User: How can a nanobody grip a surface where greasy side chains sit among charged ones and exposed backbone? My target is a cold shock domain-containing protein from Campylobacterales.

Target: MTGQVIAFDNETNEGWILGKNNKKYSFHIGEWLSECKIVVGQKIYYEIEEDEARNIQVYKAIFSFRVDVCVVE

Starting nanobody: EVQLLESGGGEVQPGGSLRLSCAASGFTLSGYASSWYRQAPGKQREWVSHIISESNINYAESVKGRFTISRDNAKNTLYLQMSSLRAEDTAVYYCARPREVRGRAHKVWGQGTLVTVKP

This is the structural model for those sequences.
């Protein structure tokens, strides 16, 4: 499934994603598999398990300005 | 063949220290976060720490200040230095590393290494 990060709380190590199905799913930082920092707006692949997002991986999108896979700056 | 092999577990008294290692074969460390998890008897597996990059390392609140994660990319090995160990740290410790198959990454797990902190 694809979606994007919409929030992340550094105190709880939990965040939220908005899926392309317009549903929101929570995730724990441990589900973040990619090397880049967690940034709001980052495009991701994810899986749903027990109503949570799991195995979160950033994916390449064509960005006019951004480096490789991660949302810059 | 992708394999993760944890080592360094054992019995230790409260306040003691252990260093866990996770040797990986069949893939490289670059491009994905490397993690430690643990599972105490009767509990769900819980995240302990991960290293995303040398400047981006995170810990569960329960282990901050006591555990240190590190990675040696040349040796393809992940480490967890544990100190000031407590009874509640008793668990099987697993390393987890992503493996990409057909453009999708999924966590791959080791067999685990047992850490027992005797009361």
């Amino acid at each position: 499934m694809t979606g994007q990060v919409i929030a992340f709380d550094n105190e709880t190590n939990e965040g939220w994603i908005l899926g392309k199905n317009n549903k929101k799913y929570s995730f724990h930082i441990g589900e973040w598999l990619s090397e880049c920092k967690i940034v709001v707006g980052q495009k991701i692949y994810y899986e749903i398990e027990e109503d949570e997002a799991r195995n979160i991986q950033v994916y390449k999108a064509i960005f006019s300005f951004r480096v490789d896979v991660c949302v810059v700056e | 063949e992708v394999q993760l092999l944890e080592s360094g577990g054992g019995e230790v008294q409260p306040g003691g220290s252990l260093r866990l290692s996770c040797a990986a074969s069949g893939f490289t460390l670059s491009g994905y976060a490397s993690s430690w998890y643990r599972q105490a008897p009767g509990k769900q597996r819980e995240w302990v720490s991960h290293i995303i990059s040398e400047s981006n390392i995170n810990y569960a609140e329960s282990v901050k200040g006591r555990f240190t994660i590190s990675r040696d990319n040349a040796k393809n090995t992940l480490y967890l230095q544990m100190s000031s160990l407590r009874a509640e740290d008793t668990a099987v410790y697993y390393c987890a590393r992503p493996r990409e198959v057909r453009g999708r990454a999924h966590k791959v797990w080791g067999q685990g290494t047992l850490v027992t902190v005797k009361p």

Advisor: It has to cover the nonpolar groups while finding partners for polar groups that lose their water. All structures and binding effects here come from prediction, not experiment. Numbering runs sequentially along each chain.

In the starting nanobody, our first baseline, Y32, A33, P98 and K107 surround target L33, while W47, H50 and N58 meet target I29. CDR3 also reaches target E31, E47 and Q57.

User: Is G31A/Y32M an upgrade over the baseline?

Advisor: No, it is predicted to be a sideways move. In CDR1, G31 hydrogen-bonds through its backbone to target E35, and Y32 rests on target L33. Both replacements only graze target E35, suggesting that the old contacts are dispensable here. The baseline stays.

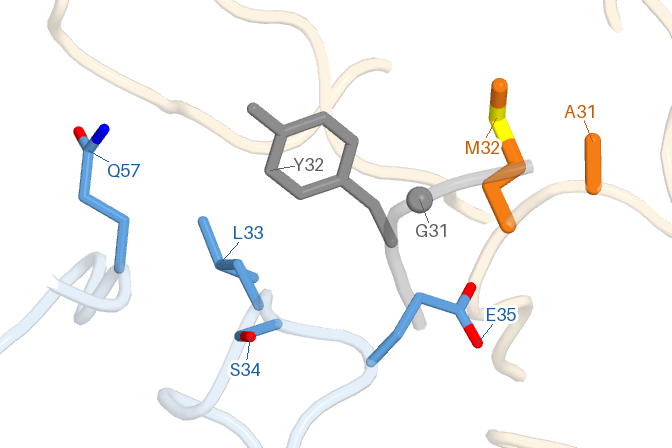
G31A/Y32M near target L33 and E35, with old side chains gray, new ones orange and target residues blue. Only one of the repeated predictions is pictured each time, with dashes for its possible hydrogen bonds; the text counts only contacts that most of the models share.

User: Is binding diminished in the K107N mutant?

Advisor: Yes, predicted binding is greatly diminished. K107 in CDR3 forms a salt bridge with target E31 and leans on target L33. The mutant has no reliable placement, but short, neutral asparagine probably fills neither role.

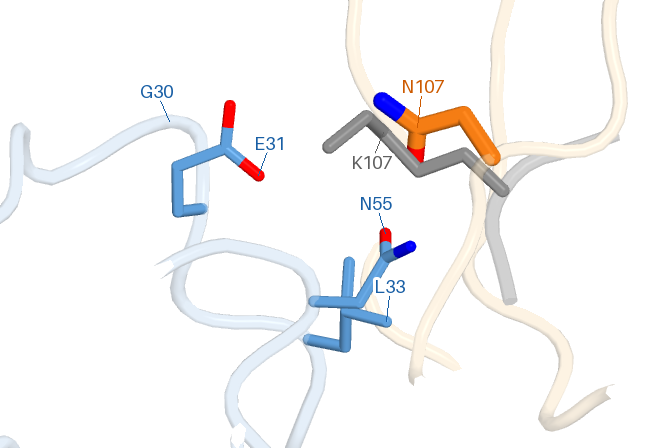
K107N on the baseline pose, near target E31 and L33.

User: Does I52W/K107Q leave the target bound more firmly?

Advisor: No, less firmly, according to the prediction. I52 in CDR2 normally lies against target E35. Tryptophan may crowd that spot, and glutamine lacks the charge to pair with target E31, but without a dependable structure the blame cannot be divided.

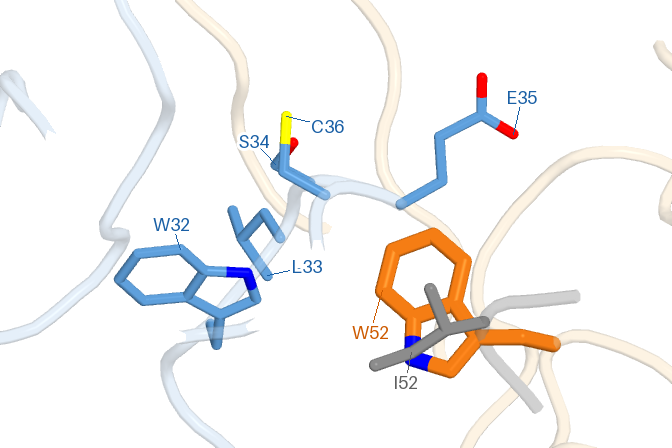
I52W beside target W32, E35 and C36.

User: Estimate whether A33F/H50V improves, impairs or maintains binding.

Advisor: It is expected to impair it severely. A33 in CDR1 pairs backbone to backbone with target L33, and H50 in CDR2 touches target I29. The new arrangement is uncertain; a phenyl ring may not fit where the chains approach so closely.

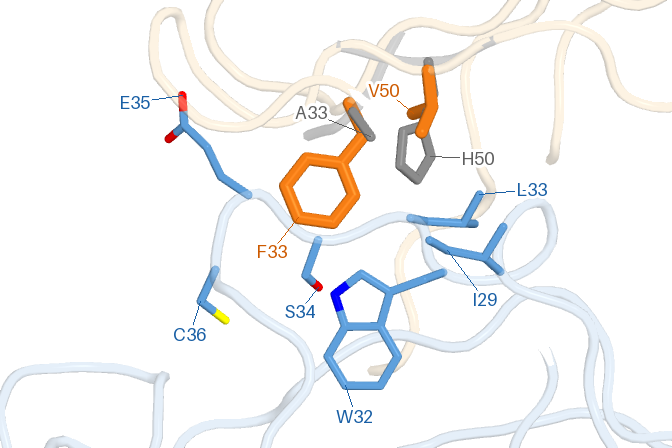
A33F/H50V on the baseline pose, near target I29 and L33.

User: Is A105L/H106Y an upgrade?

Advisor: No, it is a computed sideways move. In CDR3, L105 keeps the backbone hydrogen bond to target Q57 and adds contact with target L33, while Y106 gives up histidine's bond to target E47. Binder Y59 gains a backbone bond to target N13. Gains and losses may cancel, and neither substitution is kept.

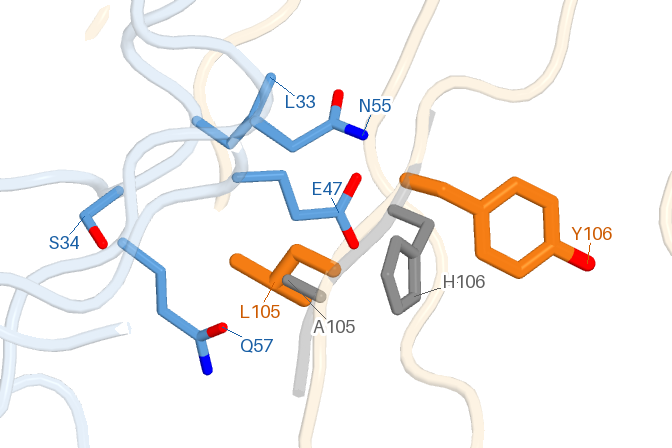
A105L/H106Y among target L33, E47, N55 and Q57.

User: Does E54S diminish binding?

Advisor: No, predicted binding is essentially undiminished. Neither residue at this CDR2 position holds a steady target contact, which may explain the indifference, although binder H106 loses its bond to target E47. The baseline stands.

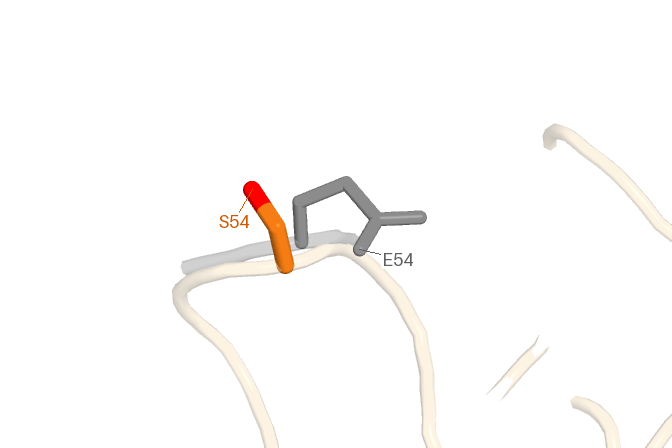
E54S, with no target residue close enough to draw.

User: I'm curious whether I52S holds the target more firmly.

Advisor: No, far less firmly in the prediction, and with no trustworthy placement. Isoleucine lies against target E35, whose side chain has a nonpolar stem despite its charged tip. Small, polar serine probably cannot supply that packing.

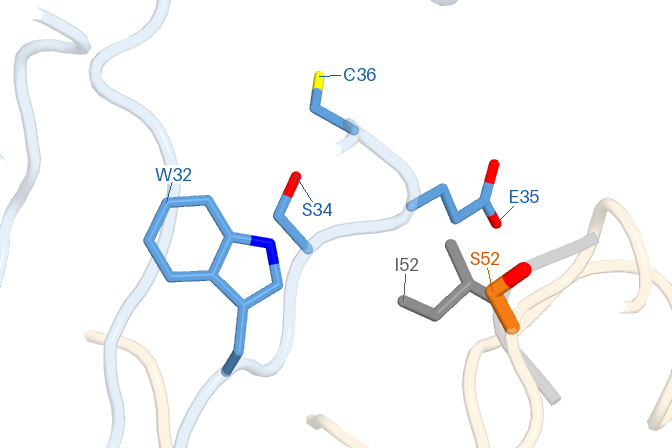
I52S beside target W32, S34 and E35.

User: Would you estimate that N58M improves, impairs or maintains binding?

Advisor: It is predicted to improve it, and becomes the baseline. This CDR2 residue keeps its contact with target I29 and now reaches target N13, plausibly because methionine is longer and greasier. Binder H50 gains hydrogen bonds to the backbone of target I29 and W32 and touches target G30, which binder Y37 and W47 release. Some of the benefit may come from that resettling.

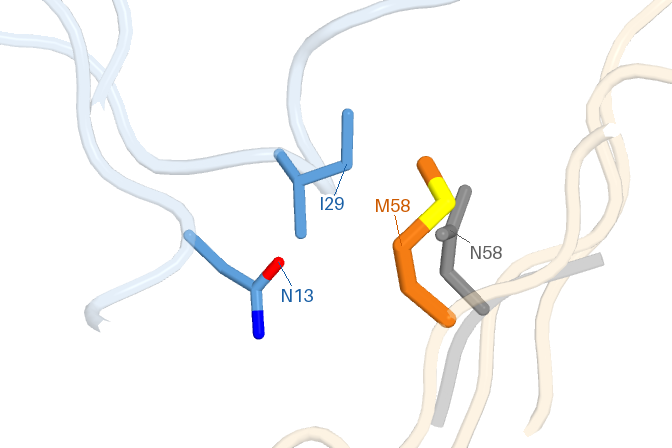
N58M next to target N13 and I29.

User: Is R104Y an upgrade over this baseline?

Advisor: No, it is a large predicted downgrade. R104 in CDR3 now forms a salt bridge with target E47. Tyrosine cannot offer that charge, a possible cause, though the mutant's position on the target is unresolved.

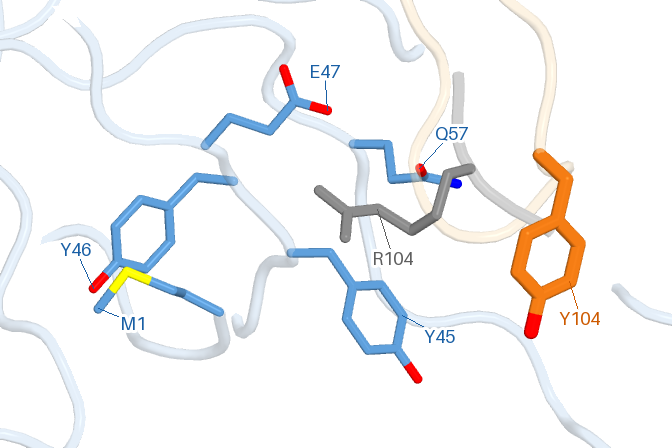
R104Y on the baseline pose, near target Y45, E47 and Q57.

User: Is binding diminished with H50F/P98V?

Advisor: Yes, computed binding drops sharply, and no clear binding mode emerges. Phenylalanine cannot reproduce H50's hydrogen bonds to the target backbone, and valine reshapes CDR3 where P98 meets target L33. Either could be responsible.

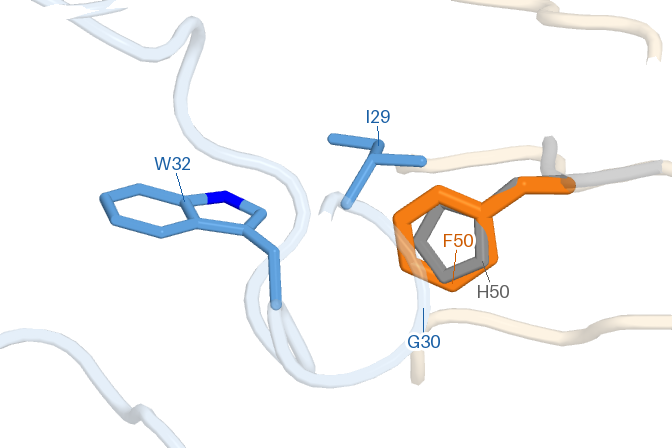
H50F on the baseline pose, near target I29, G30 and W32.

User: Does R104K leave the target more firmly bound?

Advisor: No, the modelled hold is much weaker. Lysine keeps the charge yet loses the salt bridge to target E47 and merely brushes target Q57. Binder H106 loses its bond to target E47 too. Arginine's reach and broad hydrogen-bonding tip seem to matter beyond charge alone.

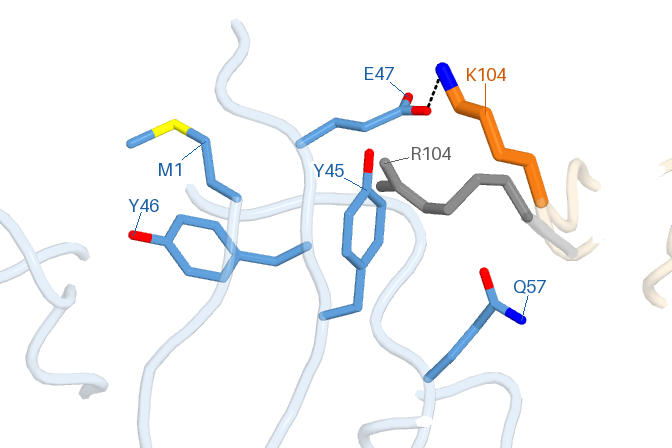
R104K beside target Y45, E47 and Q57.

User: Estimate the effect of K107Y on binding.

Advisor: It is expected to impair it heavily. K107 pairs with target E31, touches target L33 and bonds through its backbone to target N55. The mutant cannot be placed with confidence, but like asparagine and glutamine, tyrosine removes a charge that appears important.

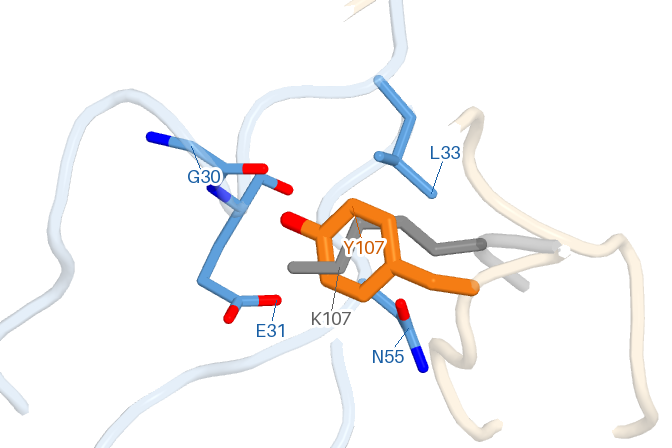
K107Y on the baseline pose, near target E31, L33 and N55.

User: Is G31Y/A33P an upgrade?

Advisor: No, it is a steep predicted downgrade, with uncertain geometry. G31 only skims target E35, whereas A33 bonds to the backbone of target L33. Proline lacks an amide hydrogen and restricts the chain, so it could disrupt that pairing, though the bulky tyrosine may contribute.

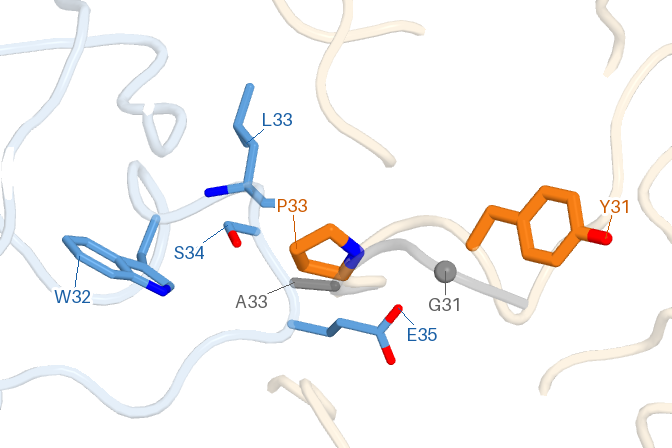
G31Y/A33P on the baseline pose, near target L33 and E35.

User: Is binding diminished in the E100D mutant?

Advisor: Yes, greatly, as modelled. E100 in CDR3 forms a salt bridge with target K60 in this baseline. Aspartate is one carbon shorter and might fall short or disturb the loop, but there is no reliable structure to settle it.

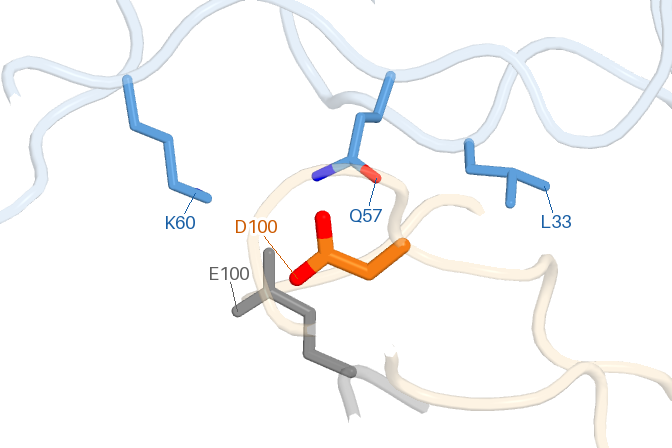
E100D on the baseline pose, near target Q57 and K60.

User: I'm curious whether P98A/H106Y grips the target more firmly.

Advisor: Yes, it is predicted to grip more firmly, and both substitutions join the baseline. A98 keeps proline's contact with target L33. Y106 lies against target E47, replacing histidine's hydrogen bonds to target E47 and N55. Binder R71, in the framework, gains a salt bridge with target E35, while R104 loses its bridge to target E47 and K107 leaves target L33.

Alanine may let CDR3 settle differently, but neither substitution is tested alone. The result also suggests that R104's salt bridge is not the whole of its value.

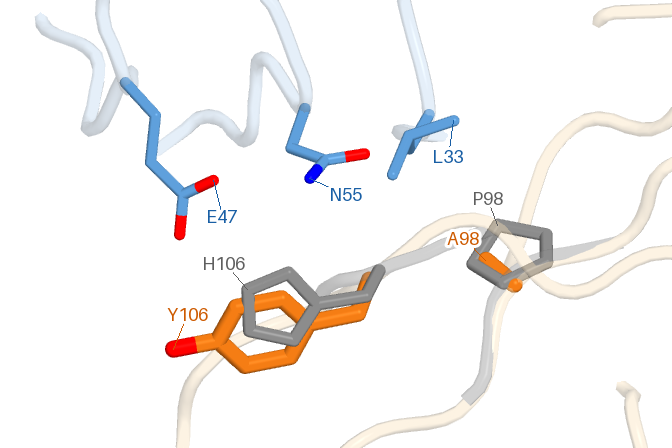
P98A/H106Y among target L33, E47 and N55.

User: Does I52Y/E100R improve, impair or maintain binding?

Advisor: It is expected to impair it badly. I52 touches target W32 and E35, and tyrosine extends that to target I29, C36 and K37. E100 has no steady partner in this baseline, while arginine pairs with target D68. These added contacts do not explain the loss, though crowding is possible.

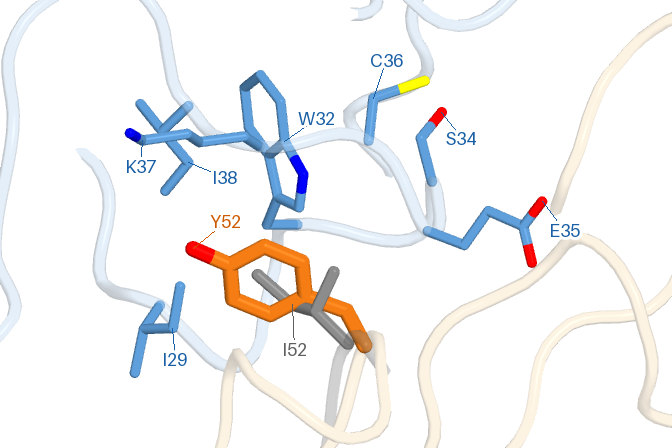
I52Y among target I29, W32, E35, C36 and K37.

User: Is Y32I/E100R an upgrade?

Advisor: No, it is a predicted downgrade. Y32 rests on target L33, whereas isoleucine scarcely reaches target L33 and E35, and R100 only grazes target Q57. Since Y32M is tolerated in an earlier pair, suspicion falls partly on E100R, but no mutant isolates it.

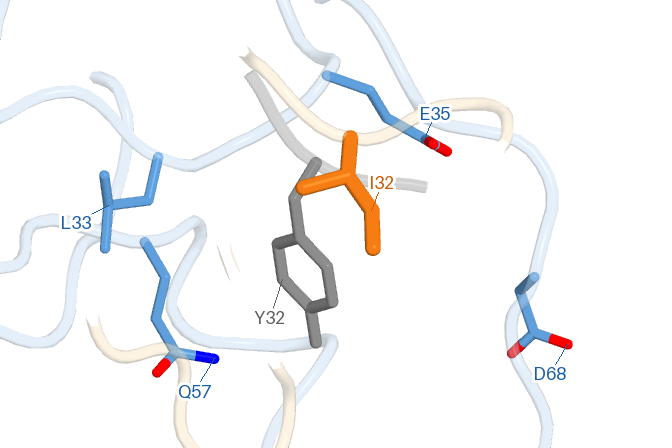
Y32I near target L33 and E35.

User: Does I52L diminish binding?

Advisor: No, computed binding is about the same. Leucine preserves the packing against target W32 and E35, as suits a side chain of similar size and greasiness. Target E35 gains a backbone bond with binder G31 and loses its bridge to binder R71. The baseline keeps isoleucine.

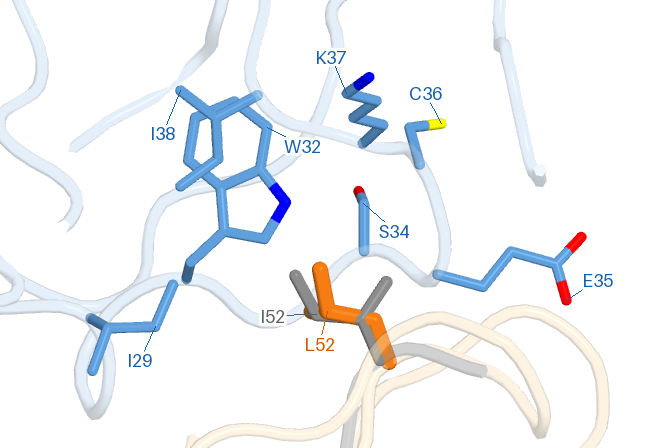
I52L beside target W32 and E35.

User: Does A33S/H50I leave the target bound more firmly?

Advisor: Yes, more firmly by prediction, and the pair is kept. S33 retains alanine's backbone pairing and packing with target L33, and its hydroxyl adds bonds to the backbone of target W32 and L33. I50 gives up histidine's hydrogen bonds and its contact with target G30, but stays against target I29. Binder I52 now also reaches target I29 and I38, and Y106 bonds to target E47.

Serine may take over the polar work while isoleucine supplies a nonpolar surface, though their contributions cannot be separated.

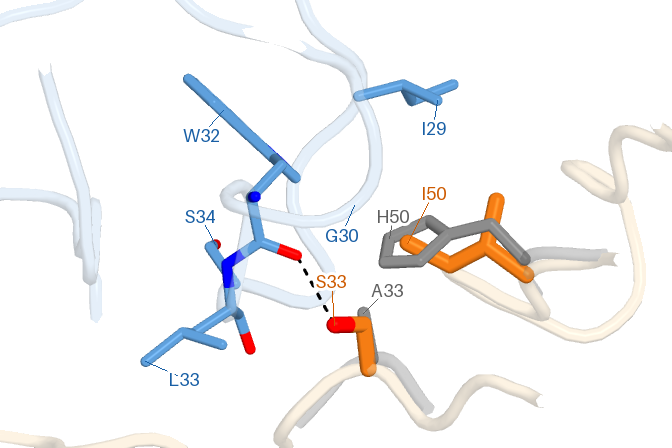
A33S/H50I among target I29, W32 and L33.

User: Which design is best overall?

Advisor: The one carrying A33S/H50I/N58M/P98A/H106Y. It is predicted to bind far better than the start, with a confidently modelled interface.

Final nanobody: EVQLLESGGGEVQPGGSLRLSCAASGFTLSGYSSSWYRQAPGKQREWVSIIISESNIMYAESVKGRFTISRDNAKNTLYLQMSSLRAEDTAVYYCARAREVRGRAYKVWGQGTLVTVKP

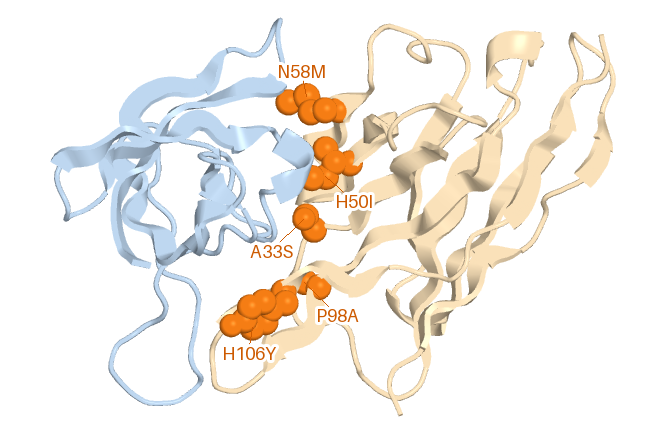
The whole final complex, with the target pale blue, the binder pale orange and side chains that differ from the start as orange spheres.

User: What does this target want from a binder?

Advisor: The predictions favor nonpolar cover for target I29, from binder W47, I50, I52 and M58. Position 52 suits isoleucine or leucine. Around target L33 they favor small residues: S33, which bonds to the exposed backbone, and A98. The support for S33 comes together with I50, and that for A98 together with Y106, which meets target E47.

In CDR3 they also favor K107 opposite target E31, and arginine specifically at 104, beside target Y45 and Q57, with binder G103 and A105 bonding to target Q57 through their backbones. Glutamate remains the best-supported choice at 100.

They disfavor neutral replacements at 107, lysine or tyrosine at 104, serine at 52 and aspartate at 100. Aromatic replacements at 33, 50 or 52, proline at 33 and arginine at 100 also look risky, although that evidence comes only from paired substitutions.